# Recognition of 6-carboxy-5,6,7,8-tetrahydropterin synthase by a nanobody

The target, 6-carboxy-5,6,7,8-tetrahydropterin synthase from the Terrabacteria group: MYQLVVQVSFCGAHFLRDYEGPCANLHGHNYRVEARVSGSQLDGSGMLVDFKRVKQLLEDIVCPFDHRVTNEVPPFDEMNPTAENMARFVYGRLTEAVRPLGLKVDSVGIWETEKYGAFYSPGE

The starting nanobody (VHH): EVQLVESGGGLVQAGESLRLSCAASGSIYNALEIGWYRQPPGKQREGVAAIDVFDEIDYAESVKGRFAISKANAKNTVYLQMNSLRPEDTAVYYCKVRLRRRDYWGQGTQVTVSS

Predicted structure:
């Protein structure tokens, strides 16, 4: 079993609805998005998959949020754009995108700062 | 602006199957929820099946194990596979999409199940 780690970044702003604290006000983040992808079968070049291909899929998923107020981008126009919700959203979209490649997404992390991130992986 | 068009309804015998389709005029990929509702004759519209943005599926108890919702994102289409149909499944079936803080409804397709 091999696991690859791919990271992309984007800039966005958001606020949290129904929350008491500074995060209820519009504020910005330089997000770092981390995906862990696994599989067992290497290709003829000894790679599970080209990193650039997974990176491009991940970039395409987060592109709608880049330089945007996340609260304006569905589904976050109704759902709070917490790191947890964003991680689960990106997880589902990347899982669909890599399925034709025979790969599994193990987790997705969303980092709002250099020190703190939220990760999503399916239960267990 | 999303327009929804249901198809696949008709008259069938009890125990038979139908597959409903709902074609959307635009992308429904990031909809918060997509679902099927039905309105039996003389009754209020009721939920049948729903799939949310996290791919969580919920069914009305009366259809569990008989109906299956699915979607084809590349085709902007949602399906309802209805198996083991019963006369009480007779209704106008509607597709609904929750997107951009609005509910979009189709015009409905009639399903009639005879005994």

The site combined a nonpolar patch, formed by target Pro74, Pro75, Met79 and Phe89, with the charged residues Asp77, Glu78, Arg88, Arg93 and Glu96. The binder met it with all three complementarity-determining regions (CDRs) and some framework. Residues are numbered sequentially along each chain, without an antibody numbering scheme.

None of these nanobodies was made or assayed; structures and outcomes alike were computed. Each variant was built from, and compared with, the best design up to that point, called the reference. All substitutions were in the binder, and the contact partners named for them belong to the target.

## CDR1, CDR2 and the surface around target Phe89

The first variant combined N30Y and L32Y in CDR1 with F54L in CDR2. Asn30 had touched Pro74 and Phe89 and hydrogen-bonded to Arg93, Leu32 had rested on Glu78, and Phe54 on Met79, Arg88 and Phe89. The variant ranked about the same and was set aside. Tyr32 added Met79 and Leu54 gained a backbone hydrogen bond to Arg88, but Tyr30 lacked the bond to Arg93, so gains and losses may have cancelled.

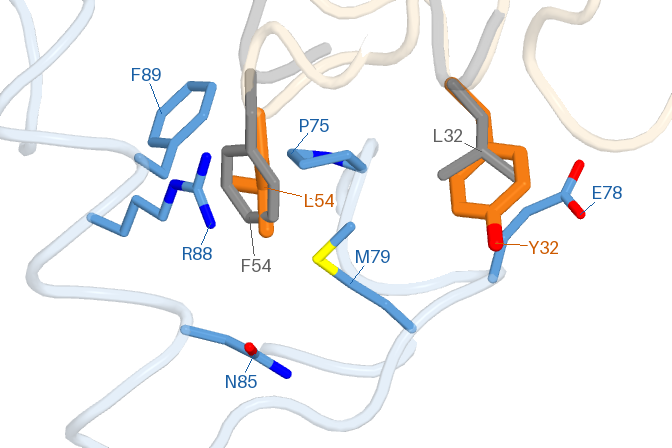
F54L and L32Y near Glu78, Met79, Arg88 and Phe89, with old side chains gray, new ones orange and target residues blue. Dashes in these pictures mark polar contacts in a single prediction; the text goes by what most predictions agree on, which may be fewer bonds.

Y29W replaced a CDR1 tyrosine that had lain against Arg93 and hydrogen-bonded to Glu96. It was predicted to boost binding and became the reference. Trp29 gave up the Glu96 bond, kept its backbone bond to Arg93, and reached Ile61, Pro64 and Phe89. The broader indole ring probably buried enough nonpolar surface to outweigh the lost polar contact.

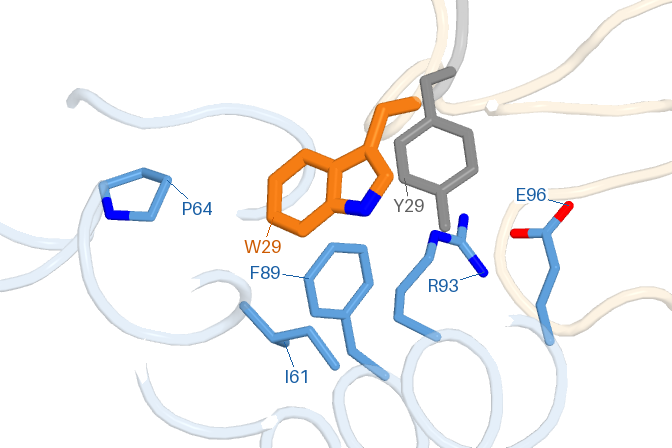
Y29W among target Ile61, Pro64, Phe89, Arg93 and Glu96.

V53A shortened a CDR2 side chain that had touched Pro75 and Phe89. Predicted binding was essentially unchanged, and the reference stood. Ala53 kept Pro75 but lost Phe89, while binder Asp55 formed a salt bridge with target Arg93, perhaps in compensation.

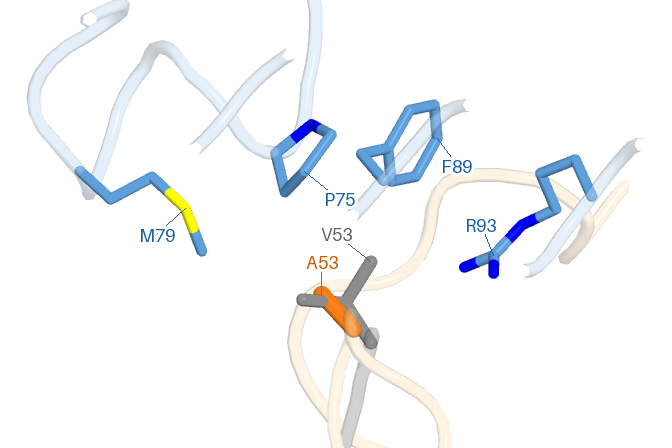
V53A beside target Pro75, Phe89 and Arg93.

N30Y and L32Y returned, now with D58T. Asn30 had contacted Pro74 and Phe89, Leu32 had contacted Glu78, and Asp58 had no lasting partner. The variant ranked better, and all three substitutions were carried forward. Tyr30 extended to Pro64 and Phe65 and hydrogen-bonded to the backbone of Asp60 and Ile61, while binder Trp29 withdrew from Ile61, Pro64 and Phe89. Tyr32 added Met79, and Thr58 stayed out of the interface. Tyrosine, a ring with a polar tip, plausibly suited this mixed surface, although no substitution was isolated.

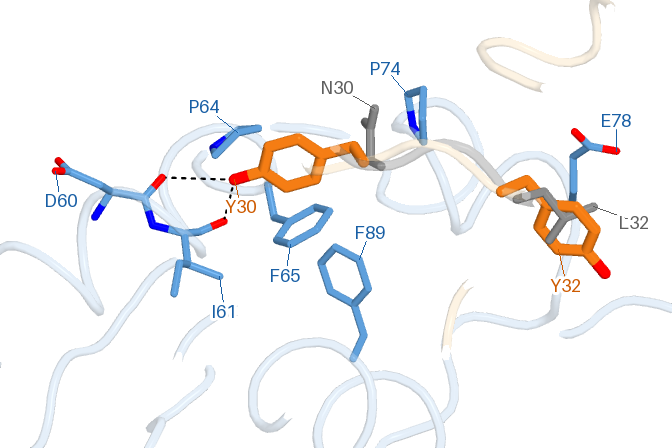
N30Y and L32Y with target Asp60, Ile61, Pro64, Phe65 and Glu78.

Y30S and Y32N removed both rings and were joined by R101G in CDR3, where the arginine had lain along Asp77 and Glu78. By the model, this variant was far less likely to bind. Ser30 retained only Pro74 and Gly101 scarcely reached the target. Asn32 hydrogen-bonded to Asp77 and Glu78, but those bonds apparently could not make up for three large side chains.

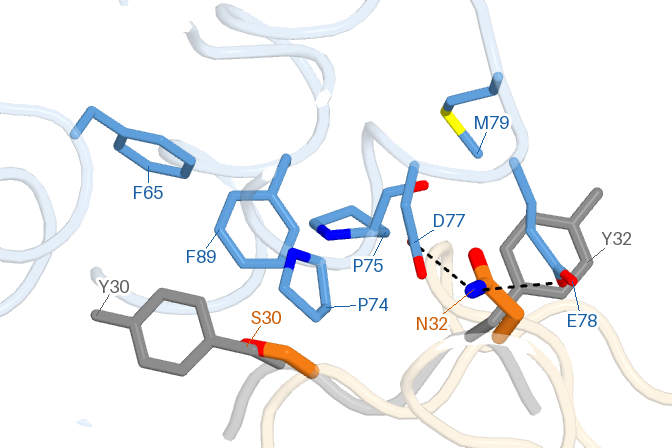
Y30S and Y32N with target Phe65, Pro74, Asp77 and Glu78.

Another variant joined I34V, V53A and F54L. Ile34 had made no persistent contact, Val53 had touched Pro75, Met79 and Phe89, and Phe54 had covered Met79, Asn85, Arg88 and Phe89. The combination ranked better and became the reference. Leu54 kept those partners and added a backbone hydrogen bond to Arg88, against which binder Glu56 now also packed. The Ala53 side chain touched only Pro75, and Val34 remained out of contact. Smaller side chains may have let CDR2 settle more closely, but credit could not be assigned, since V53A and F54L had each appeared in a neutral variant.

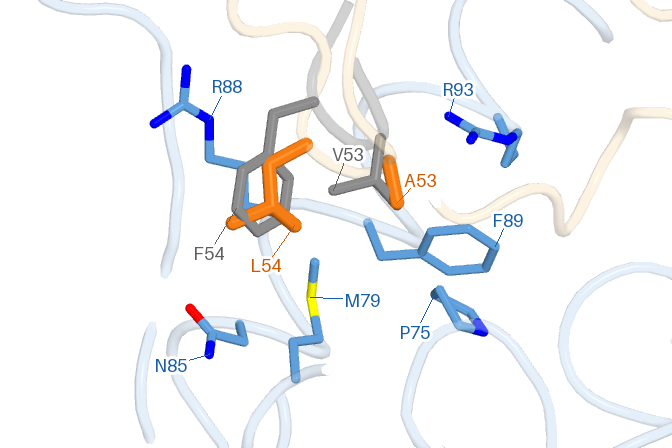
F54L and V53A against target Pro75, Met79, Asn85, Arg88 and Phe89.

## The patch and its charged neighbors

Y32M, L54P and E56D altered the tyrosine on Glu78 and Met79, the leucine just introduced, and a glutamate salt-bridged to Arg88. The variant ranked far worse. No reliable binding arrangement emerged, so its contacts could not be read. Proline restricts the backbone and aspartate has less reach than glutamate; either might have disturbed the hold on Arg88.

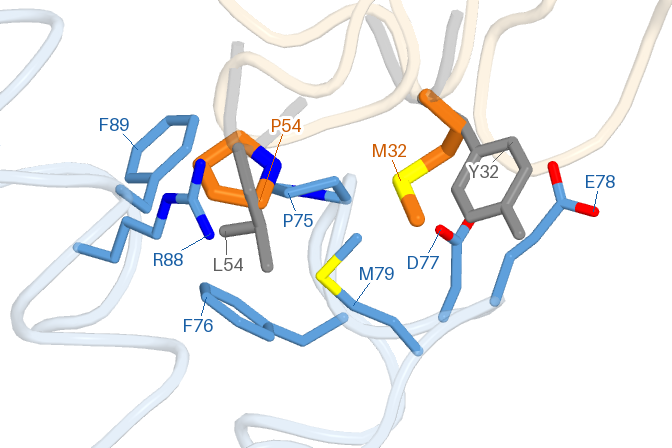
L54P and Y32M, laid onto the earlier design's pose, near target Glu78, Met79 and Arg88.

W29S, Y30N and R101G changed the tryptophan now lying on Arg93 and Glu96, the tyrosine on Pro64, Phe65, Pro74 and Phe89, and the arginine on Asp77 and Glu78. Together they were predicted to diminish binding. Each new residue made a hydrogen bond, Ser29 to Arg93, Asn30 to the Pro74 backbone and Gly101 to Glu78. Pro64 and Phe65 were left uncovered, however, again suggesting that polar contacts were a poor exchange for packing.

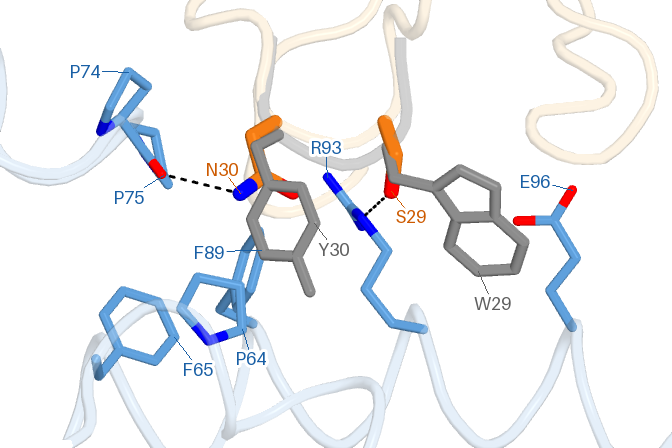
Y30N and W29S with target Pro64, Phe65, Pro74, Arg93 and Glu96.

L54T, D55E and L99I affected the leucine beside Met79 and Phe89, the aspartate paired with Arg93, and a CDR3 leucine on Pro74. Predicted binding fell sharply, and the model could not place the binder with confidence. A polar threonine might have fitted the nonpolar patch badly, but either accompanying substitution could have been responsible.

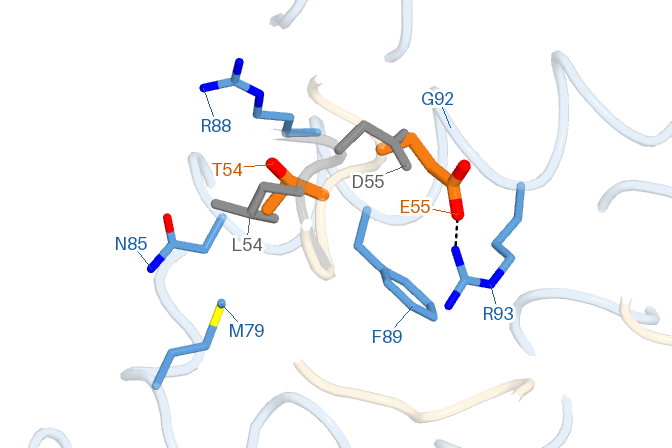
L54T and D55E near target Met79, Arg88, Phe89 and Arg93.

## CDR1 and the helix bearing target Ile61 and Pro64

Y30V, Y32W and L99R came together. Tyr30 had bridged the Ile61 backbone and the nonpolar patch, Tyr32 had covered Glu78 and Met79, and Leu99 had touched Pro74. The variant ranked far worse and gave no dependable complex. Lost reach at position 30, added bulk at 32 and a charge at 99 were all possible causes.

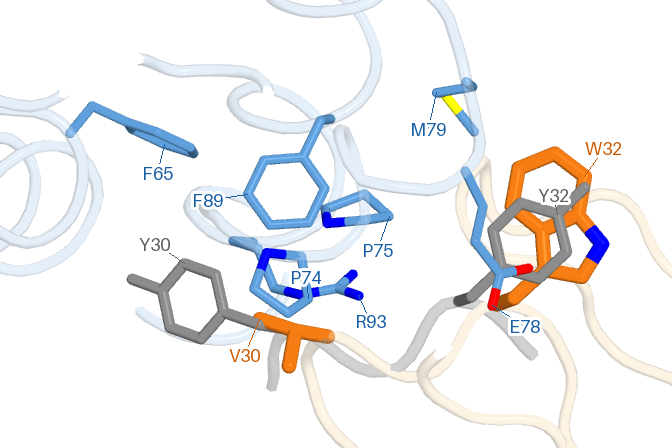
Y30V and Y32W with target Phe65, Pro74, Glu78 and Met79.

Y30Q changed only the tyrosine that had spanned Ile61, Pro64, Phe65, Pro74 and Phe89. The variant was about as likely to bind, by the model, and Tyr30 was retained. Gln30 contacted just Pro74, hydrogen-bonding to its backbone, but binder Trp29 moved back onto Ile61, Pro64 and Phe89. A large ring at either position seemed able to cover this surface, which may explain why losing both had been costly.

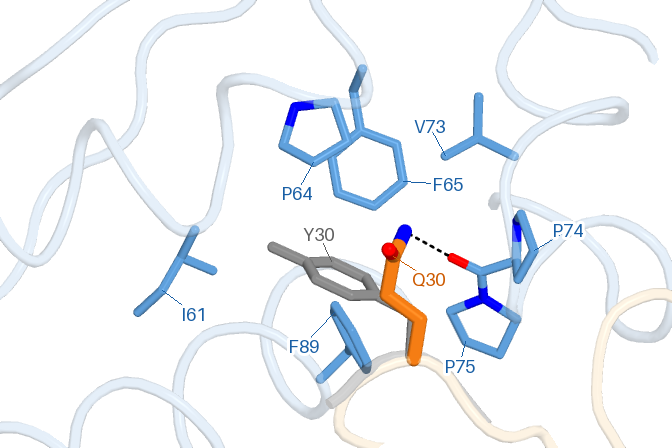
Y30Q among target Ile61, Pro64, Phe65, Pro74 and Phe89.

W29F and Y30L replaced the rings on Arg93 and around Pro64, while D55G removed the acid paired with Arg93. The set was predicted to diminish binding greatly. Phe29 reached Ile61 and Leu30 touched Pro64, Pro74 and Phe89, so much of the patch stayed covered. The Phe65 contact, the bond to the Ile61 backbone and the salt bridge were gone, suggesting that nonpolar coverage alone was insufficient.

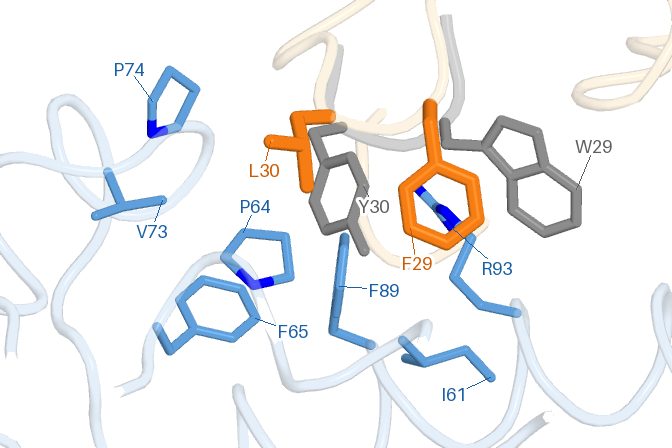
Y30L and W29F with target Ile61, Pro64, Phe65, Phe89 and Arg93.

## CDR3 at target Pro74, Asp77 and Glu78

R101Y exchanged the arginine that had rested against Asp77 and Glu78. This single substitution ranked far worse, leaving the binder without a well-defined position. A flexible, positive side chain probably suited the two acids better than a neutral ring, even though Arg101 had shown no salt bridge.

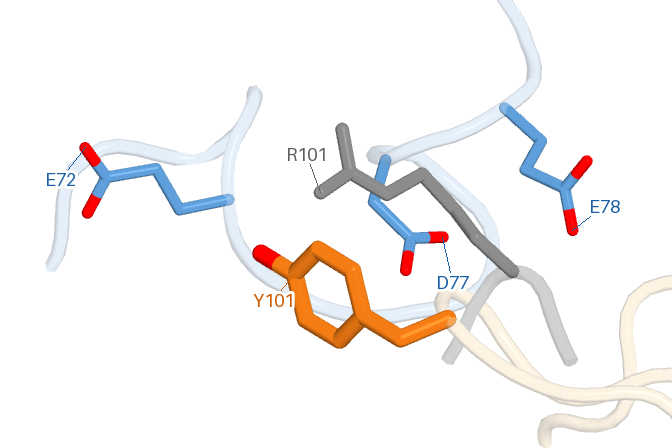
R101Y, laid onto the earlier design's pose, near target Glu72, Asp77 and Glu78.

R101Y was then combined with L54F, at the leucine on Met79, Asn85, Arg88 and Phe89, and R100K, at an arginine that had only grazed Pro74 and Asp77. The model again found binding far less likely and offered no trustworthy arrangement. R101Y alone had produced a large loss, so little could be inferred about its companions.

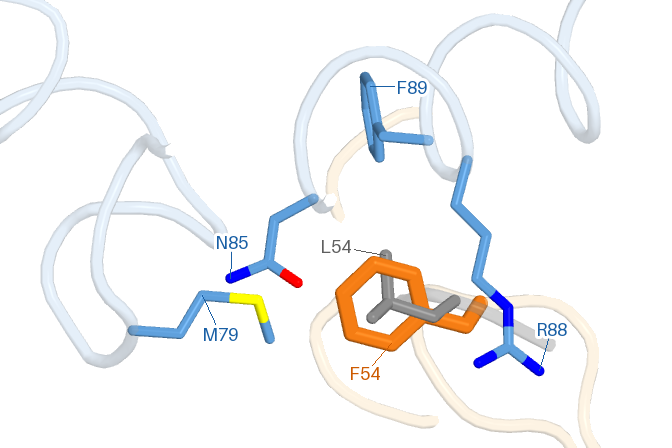
L54F beside target Met79, Asn85, Arg88 and Phe89.

L99M exchanged the branched side chain on Pro74 for an unbranched one of similar size. It was predicted to diminish binding severely, and no convincing complex resulted. Leucine's shape may have supported the CDR3 conformation, but its modest contact did not explain so large an effect.

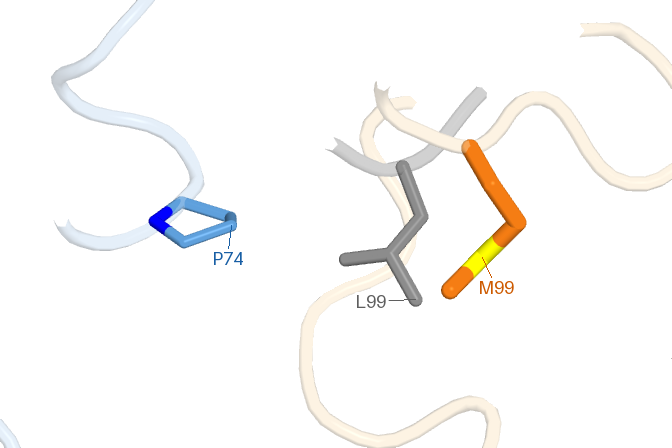
L99M next to target Pro74.

## Binder position 53 and target Pro75

Y30R, Y32S and A53L replaced the tyrosines on the Pro64 and Glu78 surfaces and the alanine on Pro75. The variant ranked far worse and could not be placed reliably. A charge in the nonpolar patch, lost ring packing and crowding at Pro75 might each have contributed.

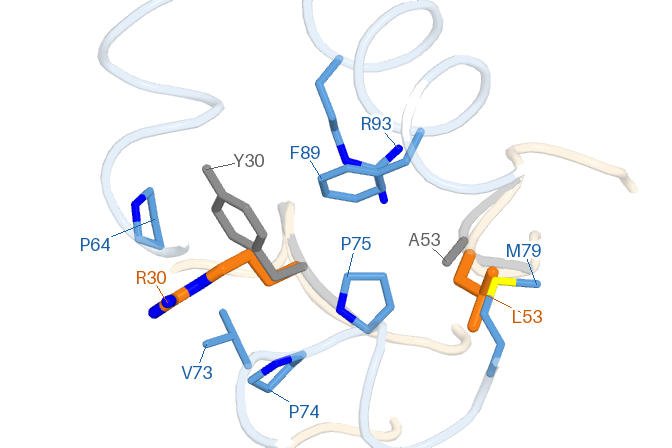
Y30R and A53L with target Pro64, Pro74, Pro75 and Phe89.

A53I changed only that alanine, which had also made a backbone hydrogen bond to Arg93. By the model, the variant was much less likely to bind, and its position on the target was uncertain. Valine had been accommodated in earlier references, so the space here probably had a size limit that isoleucine exceeded.

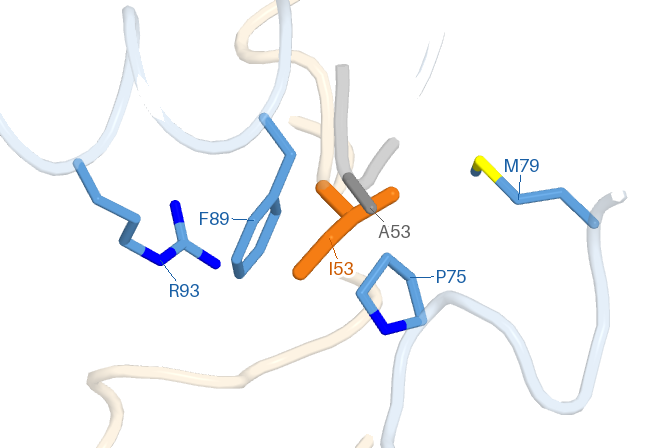
A53I near target Pro75, Met79, Phe89 and Arg93.

## The interface as a whole

The best design carried Y29W, N30Y, L32Y, I34V, V53A, F54L and D58T. It ranked far better than the start, and its interface was predicted with confidence.

Its sequence: EVQLVESGGGLVQAGESLRLSCAASGSIWYAYEVGWYRQPPGKQREGVAAIDALDEITYAESVKGRFAISKANAKNTVYLQMNSLRPEDTAVYYCKVRLRRRDYWGQGTQVTVSS

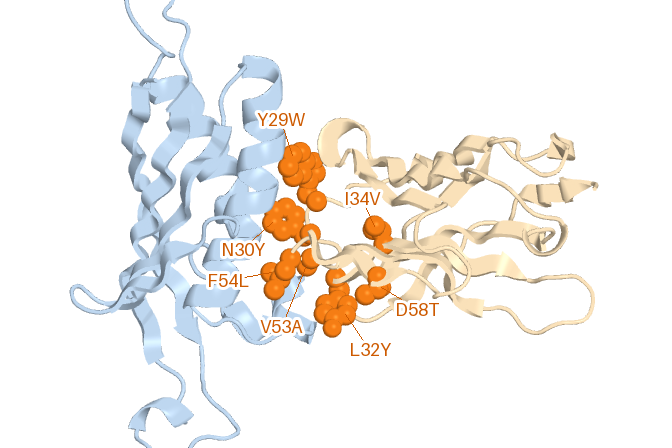
The final complex, with the target pale blue, the binder pale orange and side chains that differ from the start as orange spheres.

The predictions favored large aromatic side chains in CDR1: Trp29 against target Arg93 and Glu96, Tyr30 across Pro64, Phe65, Pro74 and Phe89, and Tyr32 on Glu78 and Met79. Glutamine was tolerated at position 30 when Trp29 could take over the patch.

In CDR2 they favored a small residue at 53 against target Pro75 and leucine at 54 beside Met79 and Phe89, with the binder's acidic Asp55 and Glu56 meeting target Arg93 and Arg88. In CDR3 they favored keeping Leu99 on target Pro74 and Arg101 beside Asp77 and Glu78. Binder Arg98, salt-bridged to Glu78, and framework Asn73, hydrogen-bonded to Glu96, also served the interface but were never varied.

The clearest substitutions to avoid, by the model, were A53I, L99M and R101Y, each very costly alone. Variants that traded several large side chains for small or polar ones also ranked worse, even when they gained hydrogen bonds.